Mutations in an antibody Fv designed against a small auxin up regulated protein

The target was a small auxin up regulated protein from Mesangiospermae, possibly a single domain of it: MPVPDVQKGYLAVYVGKETDMKRFVIPVSYLNQSIFQELLRQAEEEYGFDHPMGGLSIPCSKDSFINLIARLNSL

The starting Fv, numbered sequentially along each chain, was: VH: EVQLVQSGAEVKKPGESLKISCKGSGYSFTSYFIGWVRQMPGEGLEWLGIIDPEYSQKKYSPSFQGQVTISVDKSINTAYLHWSSLKASDTAMYFCARVLYDFDDDGYLVRTFDPWGQGTLVTVSS VL: EIQMTQSPSTLSASVGDRVTITCRASQSIVNALAWYQQKPGKAPKLLIYKGSTLQSGVPSRFSASGSGTEFTLTISGLQPDDFATYYCQQGFSALLAFGQGTKVEIK

Modelled complex:
Amino acid sequence: MPVPDVQKGYLAVYVGKETDMKRFVIPVSYLNQSIFQELLRQAEEEYGFDHPMGGLSIPCSKDSFINLIARLNSL
Amino acid sequence: EVQLVQSGAEVKKPGESLKISCKGSGYSFTSYFIGWVRQMPGEGLEWLGIIDPEYSQKKYSPSFQGQVTISVDKSINTAYLHWSSLKASDTAMYFCARVLYDFDDDGYLVRTFDPWGQGTLVTVSS
Amino acid sequence: EIQMTQSPSTLSASVGDRVTITCRASQSIVNALAWYQQKPGKAPKLLIYKGSTLQSGVPSRFSASGSGTEFTLTISGLQPDDFATYYCQQGFSALLAFGQGTKVEIK
Repeated sequence: MPVPDVQKGYLAVYVGKETDMKRFVIPVSYLNQSIFQELLRQAEEEYGFDHPMGGLSIPCSKDSFINLIARLNSL
Repeated sequence: EVQLVQSGAEVKKPGESLKISCKGSGYSFTSYFIGWVRQMPGEGLEWLGIIDPEYSQKKYSPSFQGQVTISVDKSINTAYLHWSSLKASDTAMYFCARVLYDFDDDGYLVRTFDPWGQGTLVTVSS
Repeated sequence: EIQMTQSPSTLSASVGDRVTITCRASQSIVNALAWYQQKPGKAPKLLIYKGSTLQSGVPSRFSASGSGTEFTLTISGLQPDDFATYYCQQGFSALLAFGQGTKVEIK
């Protein structure tokens, strides 16, 4: 099945570990939020810096990502 | 059982202040946003705003920005809707509701209201 | 802001009828649509979320479909308990919005 098109102003990110990734679709504006940037920094520190996410993949726990997105909802 | 219990009906005069409350129980209060919804007599539902109880961050409907204040006291699991100076046009039923986050099959965030408080009738007349 | 438009505003129906209520969004909300039932003097009750998922405890005569900008709520075999006002709500944007409501009245 082809991957569904992403709405204008949104982007797909893949969150999780090598074999267990889940797709999330978030507003592009979230990339500029300091809370989101801190998530990316913490993921690099915990999982390594040599090959941070190829494309839009984030090697962090799904629960951490969902918690961050819930907080960004108020912005 | 997850519940939102609102303060009782209010009868006020124009110019008076008012703070109505919405107390959550049966769940982790700070884990979910609280939304406020207005229903004017004989009319439909209007979203007023939402608040994050953990950090007190809020977003208002543009139509209501500056007309009411949403706040929270997380130590007692209670959200508030506050008017500094009531107008007759504020006469309405006011509901609070818990905002549930979910993700659809494509990964988009979806926001719904469940459960709702029982409502607080506010009557403002001279 | 995303505007939600329901139709019809009022409909008259009899017990046993199949009724359909339509909700249209001013832009795509993908599947982020909920349906609520409200009876006079009561709080709204969640019926359907994520476009078509039935909330626990809601009778199977309620169903919903649609995605993008066009959504429908269907009651197959209307019961006396179903005479109420129905609202759609988009949850796609943080600026939430309701449709204006559809009152289902006894004929």

All structures and binding effects here are model predictions, and experiments might show something different.

The first candidate carried VH Tyr108Phe in CDR-H3. The tyrosine had packed against target Gln7, Tyr10 and Val25 and hydrogen-bonded to the Gln7 backbone. Computed binding went down, and the complex could not be modelled reliably. Phenylalanine lacks only the hydroxyl, so that group's hydrogen bond probably helped anchor the loop.

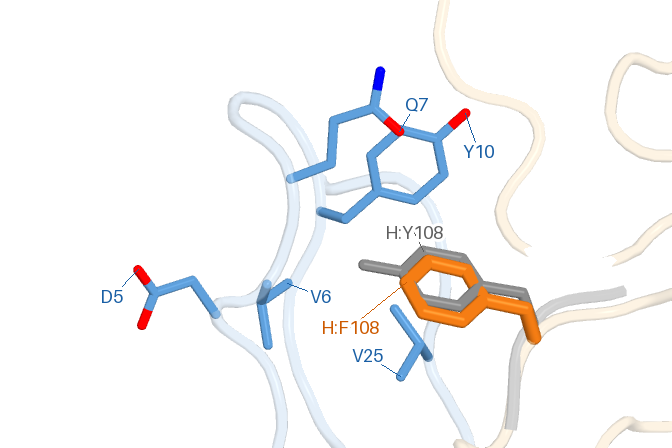
VH Tyr108Phe near target Gln7, Tyr10 and Val25, with the old side chain in gray, the new one in orange and target residues in blue. Each close-up shows one of several predicted models, with close polar atoms joined by dashes; the text counts only contacts that most of the models share.

VH Gly107Ala altered the neighboring residue, whose backbone had hydrogen-bonded with that of Val25 in a target strand. The predicted effect was negative, with no dependable binding pose. Such close backbone pairing may leave little room for even a methyl group.

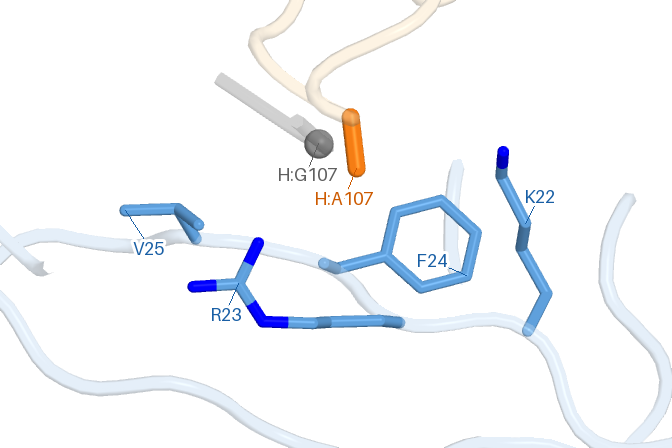
VH Gly107Ala beside target Arg23, Phe24 and Val25.

The next candidate combined VH Asp52Asn, Tyr101Leu and Arg111Pro with VL Ala94Pro. Tyr101 and Arg111 had both packed against and hydrogen-bonded to Asn73 in a target helix, and Tyr101 also met Ala70. Asp52 had only grazed target Arg71, and Ala94 target Asn73. Computed binding fell, and the Fv's placement was uncertain. Lost hydrogen bonds or proline-stiffened loops could explain this, but no mutation could be singled out.

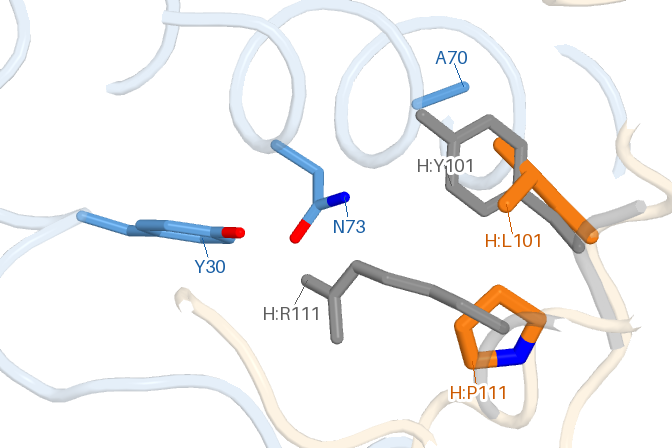
VH Tyr101Leu and Arg111Pro with target Tyr30, Ala70 and Asn73.

VH Tyr101Asp replaced the same CDR-H3 tyrosine, with its contacts to target Ala70 and Asn73, by a short acidic residue. The predicted effect was strongly positive, and this candidate became the running best. The aspartate scarcely reached Ala70, but its surroundings shifted. VH Leu109 moved from target Ile69 to Asn73, while VH Gln57 traded its hydrogen bond to target Ser74 for one to the Arg71 backbone and packed against Leu75. Removing the ring may have let the loops settle better around the helix.

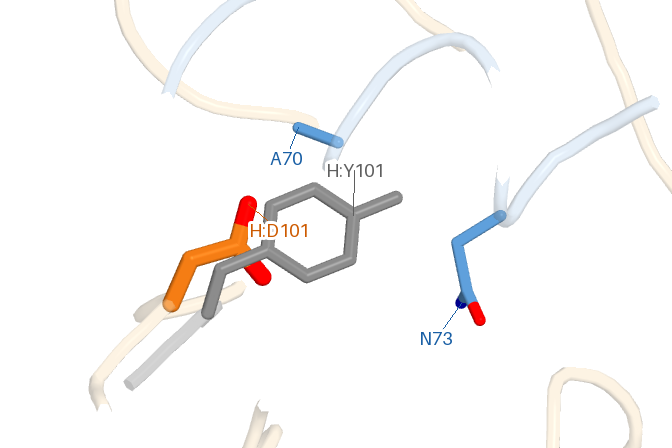
VH Tyr101Asp next to target Ala70 and Asn73.

On that background, VH Gln57Tyr, Asp106Val, Tyr108His and Arg111Thr were introduced together. Gln57 had been hydrogen-bonded to the backbone of target Arg71, Tyr108 to that of Gln7 and Arg111 to that of Ala70, while Asp106 used its own backbone to bond to Arg23. Computed binding dropped sharply, leaving no trustworthy model of the contacts. Disturbing several polar anchors at once was a plausible cause, though their individual shares were unknown.

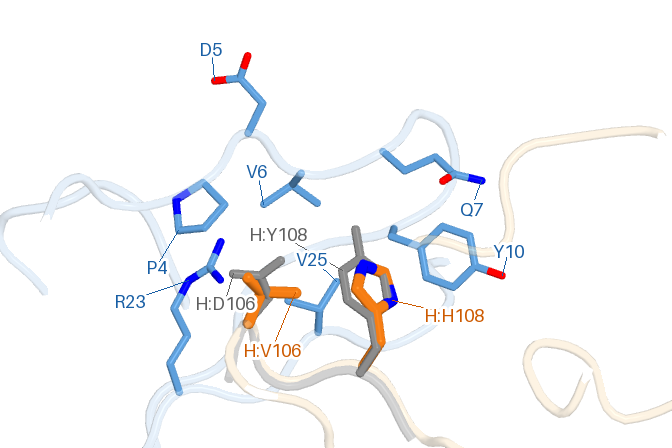
VH Tyr108His and Asp106Val near target Pro4, Gln7, Tyr10, Arg23 and Val25.

VH Asp101His exchanged the aspartate at the fringe of target Ala70 for an imidazole ring. The predicted effect was strongly negative. Histidine packed against Ala70, but VH Phe33 lost its contact there, and VH Gln57 and Arg111 lost their hydrogen bonds to the helix backbone. Like the original tyrosine, this ring seemed to hinder its neighbors, although the missing negative charge might also have mattered.

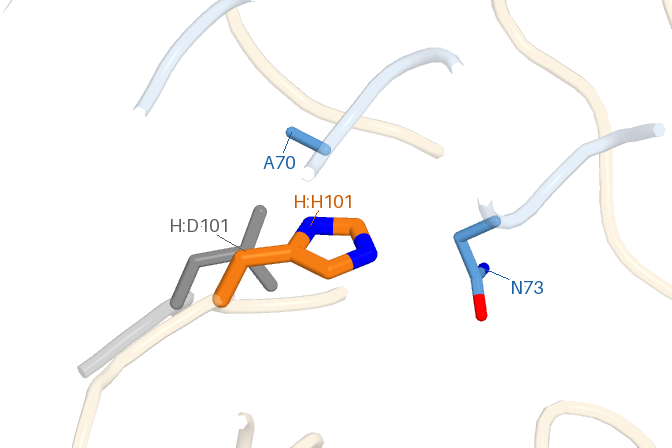
VH Asp101His with target Ala70 and Asn73.

VH Phe33Trp enlarged a CDR-H1 ring that had rested on target Ala70 and Ser74. Computed binding was essentially unchanged, and the mutation was not kept. Tryptophan lay against Arg71 and Ser74, while VH Gln57 left target Leu75 and VH Arg111 lost its contacts with Ala70 and Asn73. Any benefit of the broader ring was perhaps offset by these losses.

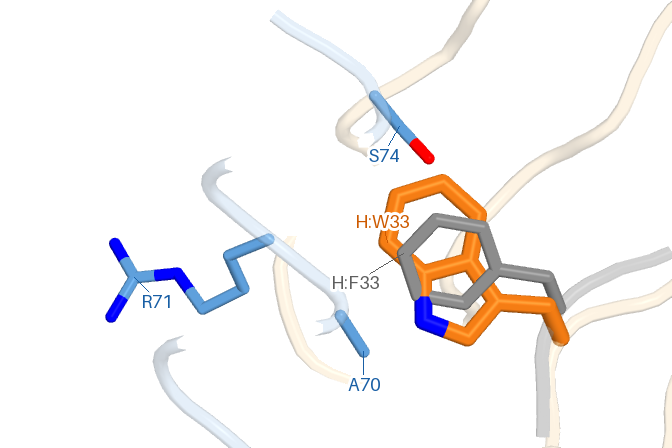
VH Phe33Trp beside target Ala70, Arg71 and Ser74.

Another candidate joined VH Phe33His, Lys59Arg and Gly107Asn with VL Phe92Arg. Phe33 had covered target Ala70 and Ser74, Lys59 had touched Ser74 and bonded to the Leu75 backbone, Gly107 had paired with Val25, and Phe92 had packed against Tyr10. Computed binding went down steeply, and no clear pose emerged. Crowding at position 107 would fit the earlier alanine result, but losing either phenylalanine could also have contributed.

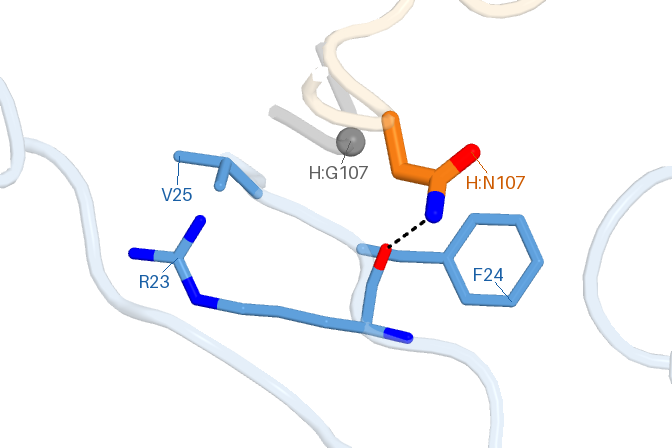
VH Gly107Asn against target Arg23, Phe24 and Val25.

VH Tyr55Asp put an acid in place of the CDR-H2 ring that had packed against target Arg71. The predicted effect was negative. Both the new aspartate and VH Asp52 formed salt bridges with Arg71, but VH Gln57 lost its hydrogen bond to that residue's backbone. Charged groups are costly to strip of water, and these ion pairs apparently did not compensate for the lost packing and hydrogen bond.

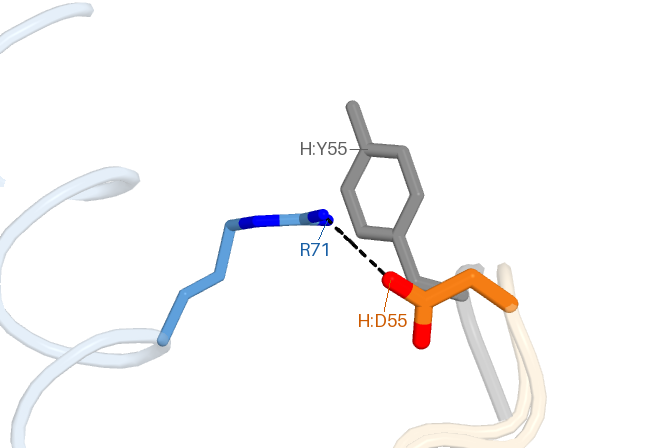
VH Tyr55Asp with target Arg71.

VH Asp106Tyr changed a CDR-H3 residue whose backbone had bonded to target Arg23. The predicted effect was neutral, so aspartate stayed. Tyrosine preserved the bond and added packing against target Pro4, suggesting that the main chain mattered more here than the side chain.

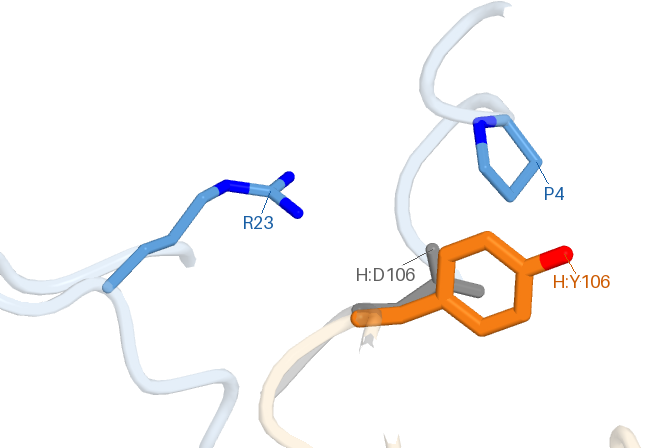
VH Asp106Tyr near target Pro4 and Arg23.

VH Tyr55Leu swapped the ring lying on target Arg71 for an aliphatic side chain. Computed binding held steady, and the running best was retained. Leucine also packed against Arg71. Taken with the aspartate result, this suggested that nonpolar contact was what counted, without any need for a ring or hydroxyl.

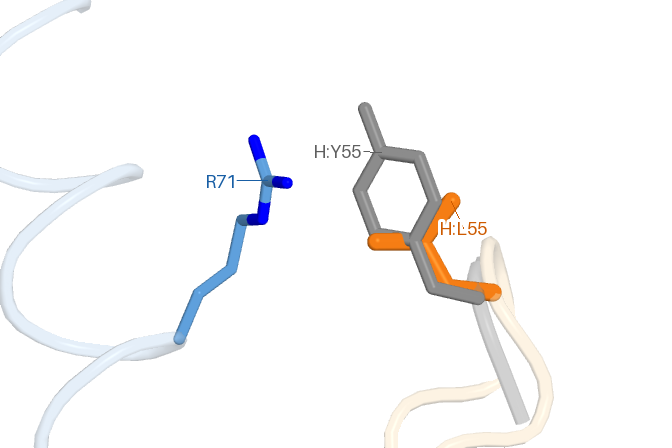
VH Tyr55Leu with target Arg71.

VH Phe103Val shrank a CDR-H3 residue that had sat against a hydrophobic patch formed by target Phe24, from a strand, and the helical Ile66 and Ile69. Computed binding went up, making this the running best. Valine kept Phe24 and Ile66, VH Leu109 regained Ile69, and VH Asp101 packed against Ala70. However, VH Tyr108 lost its packing on Gln7, and VH Arg111 its contacts with Ala70 and Asn73. The smaller side chain may have fitted the patch more easily, though the mixed changes left the reason uncertain.

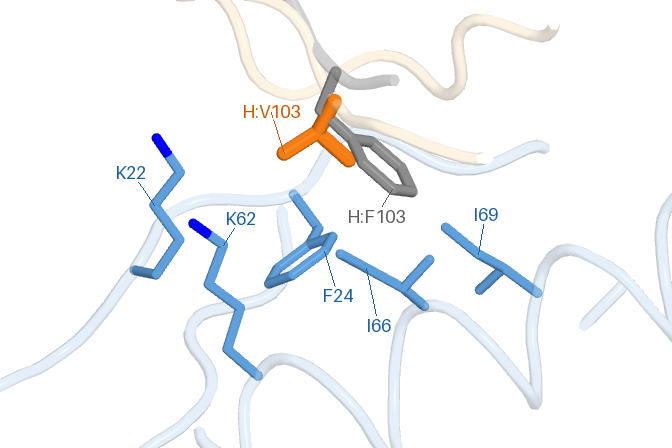
VH Phe103Val among target Phe24, Ile66 and Ile69.

VH Lys58Thr altered a CDR-H2 residue that had only brushed target Ser74. Computed binding showed no real change, and lysine was retained. Threonine was equally peripheral, so this position probably contributed little.

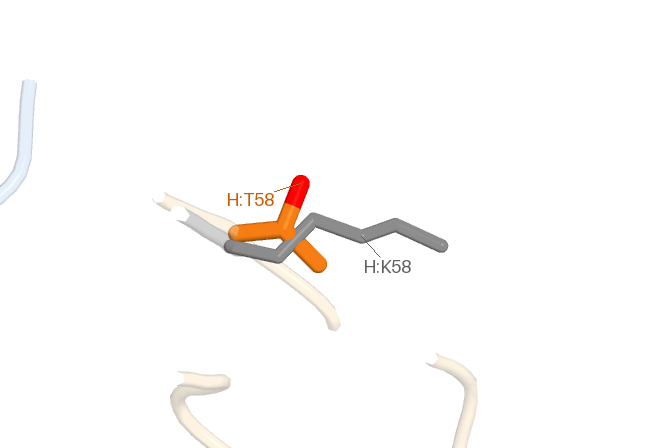
VH Lys58Thr, with no target residue close enough to be drawn.

VL Ala94Ser added a hydroxyl to a CDR-L3 residue that by then packed against target Asn73. The predicted effect was negligible, and the mutation was set aside. Serine kept that contact without adding a hydrogen bond, and VH Tyr108 recovered its packing on Gln7. Either small residue seemed to fit.

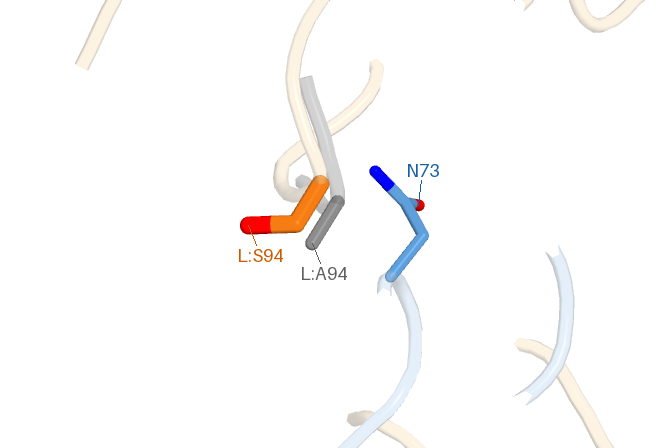
VL Ala94Ser beside target Asn73.

VH Phe33Trp, Tyr55Phe, Asp104Ile and Leu109Phe formed the next candidate. Phe33 had contacted target Ala70 and Ser74, Tyr55 had lain on Arg71, Asp104 had just grazed Lys22, and Leu109 had met Ile69 and Asn73. The predicted effect was positive, and all four mutations entered the running best. Trp33 spanned Ala70, Arg71 and Ser74, Phe55 stayed on Arg71, Phe109 covered Ile69, Ala70 and Asn73, and Ile104 had no lasting target contact. VH Gln57 left Leu75 and bonded to the Ser74 backbone, while VH Asp101 stopped packing on Ala70. Broader aromatic coverage of the helix was a plausible explanation, but no single mutation could be credited, and Phe33Trp alone had been neutral on an earlier background.

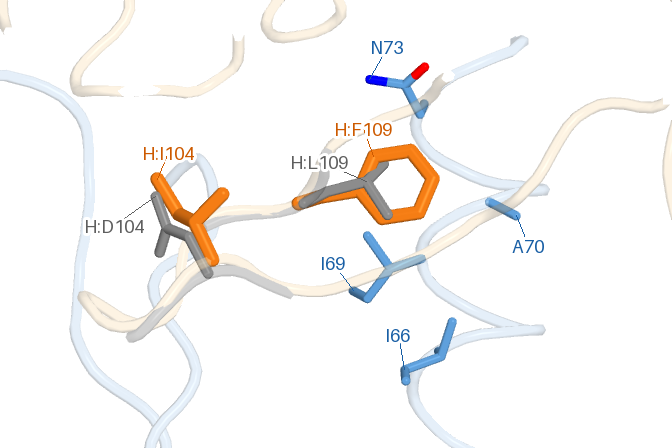
VH Leu109Phe and Asp104Ile with target Ile66, Ile69, Ala70 and Asn73.

VH Gly107Ala was then tested on this background, where the glycine still paired with the backbone of target Val25. Computed binding went down markedly. Alanine kept the pairing and packed against target Arg23 and Phe24, but VH Asp106 lost its backbone hydrogen bond to Arg23. The methyl group probably pushed the loop out of alignment with the strand, or disfavored a conformation easily adopted by glycine.

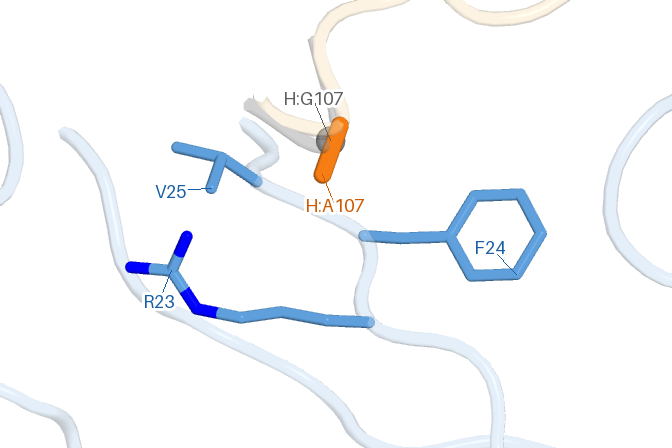
VH Gly107Ala with target Arg23, Phe24 and Val25.

The best design overall carried VH Phe33Trp, Tyr55Phe, Tyr101Asp, Phe103Val, Asp104Ile and Leu109Phe, with VL unchanged. Its interface was modelled with confidence, and its computed binding was far above that of the starting Fv. Its sequence was: VH: EVQLVQSGAEVKKPGESLKISCKGSGYSFTSYWIGWVRQMPGEGLEWLGIIDPEFSQKKYSPSFQGQVTISVDKSINTAYLHWSSLKASDTAMYFCARVLDDVIDDGYFVRTFDPWGQGTLVTVSS VL: EIQMTQSPSTLSASVGDRVTITCRASQSIVNALAWYQQKPGKAPKLLIYKGSTLQSGVPSRFSASGSGTEFTLTISGLQPDDFATYYCQQGFSALLAFGQGTKVEIK

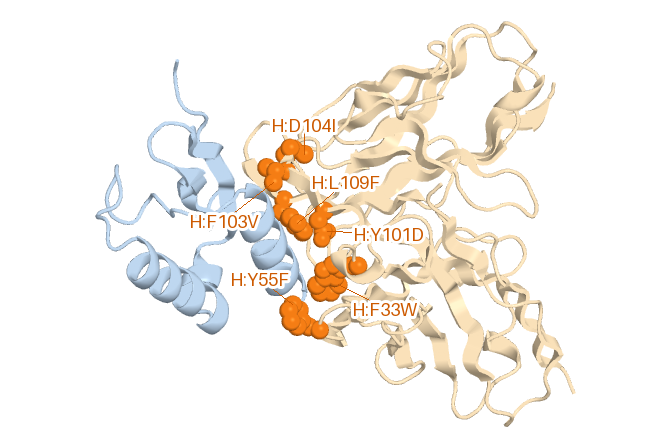
The whole final complex, with the target in pale blue, the Fv in pale orange and the side chains that differ from the start as orange spheres.

Along the target strand at Arg23 to Val25, the predictions favored backbone hydrogen bonds from VH positions 106 and 107, with glycine at 107 and some side-chain freedom at 106. They also favored tyrosine at VH 108, its ring on target Tyr10 and Val25 and its hydroxyl available to the Gln7 backbone. Target Phe24 and Ile66 suited a compact hydrophobic residue at VH 103.

On the helix from Ile69 to Ser74, the preferred model had aromatic residues at VH 33 and 109, nonpolar packing on Arg71 from VH 55, and a short aspartate at VH 101. VH Gln57, Lys59 and Arg111 supplied hydrogen bonds around the target's C-terminal end, while VL Ser28 bonded to Gln7 and VL Phe92 packed on Tyr10, although none of these was tested alone. The predictions argued against adding a side chain at VH 107, removing the hydroxyl at VH 108, placing a ring at VH 101, or trading the packing at VH 55 for a salt bridge.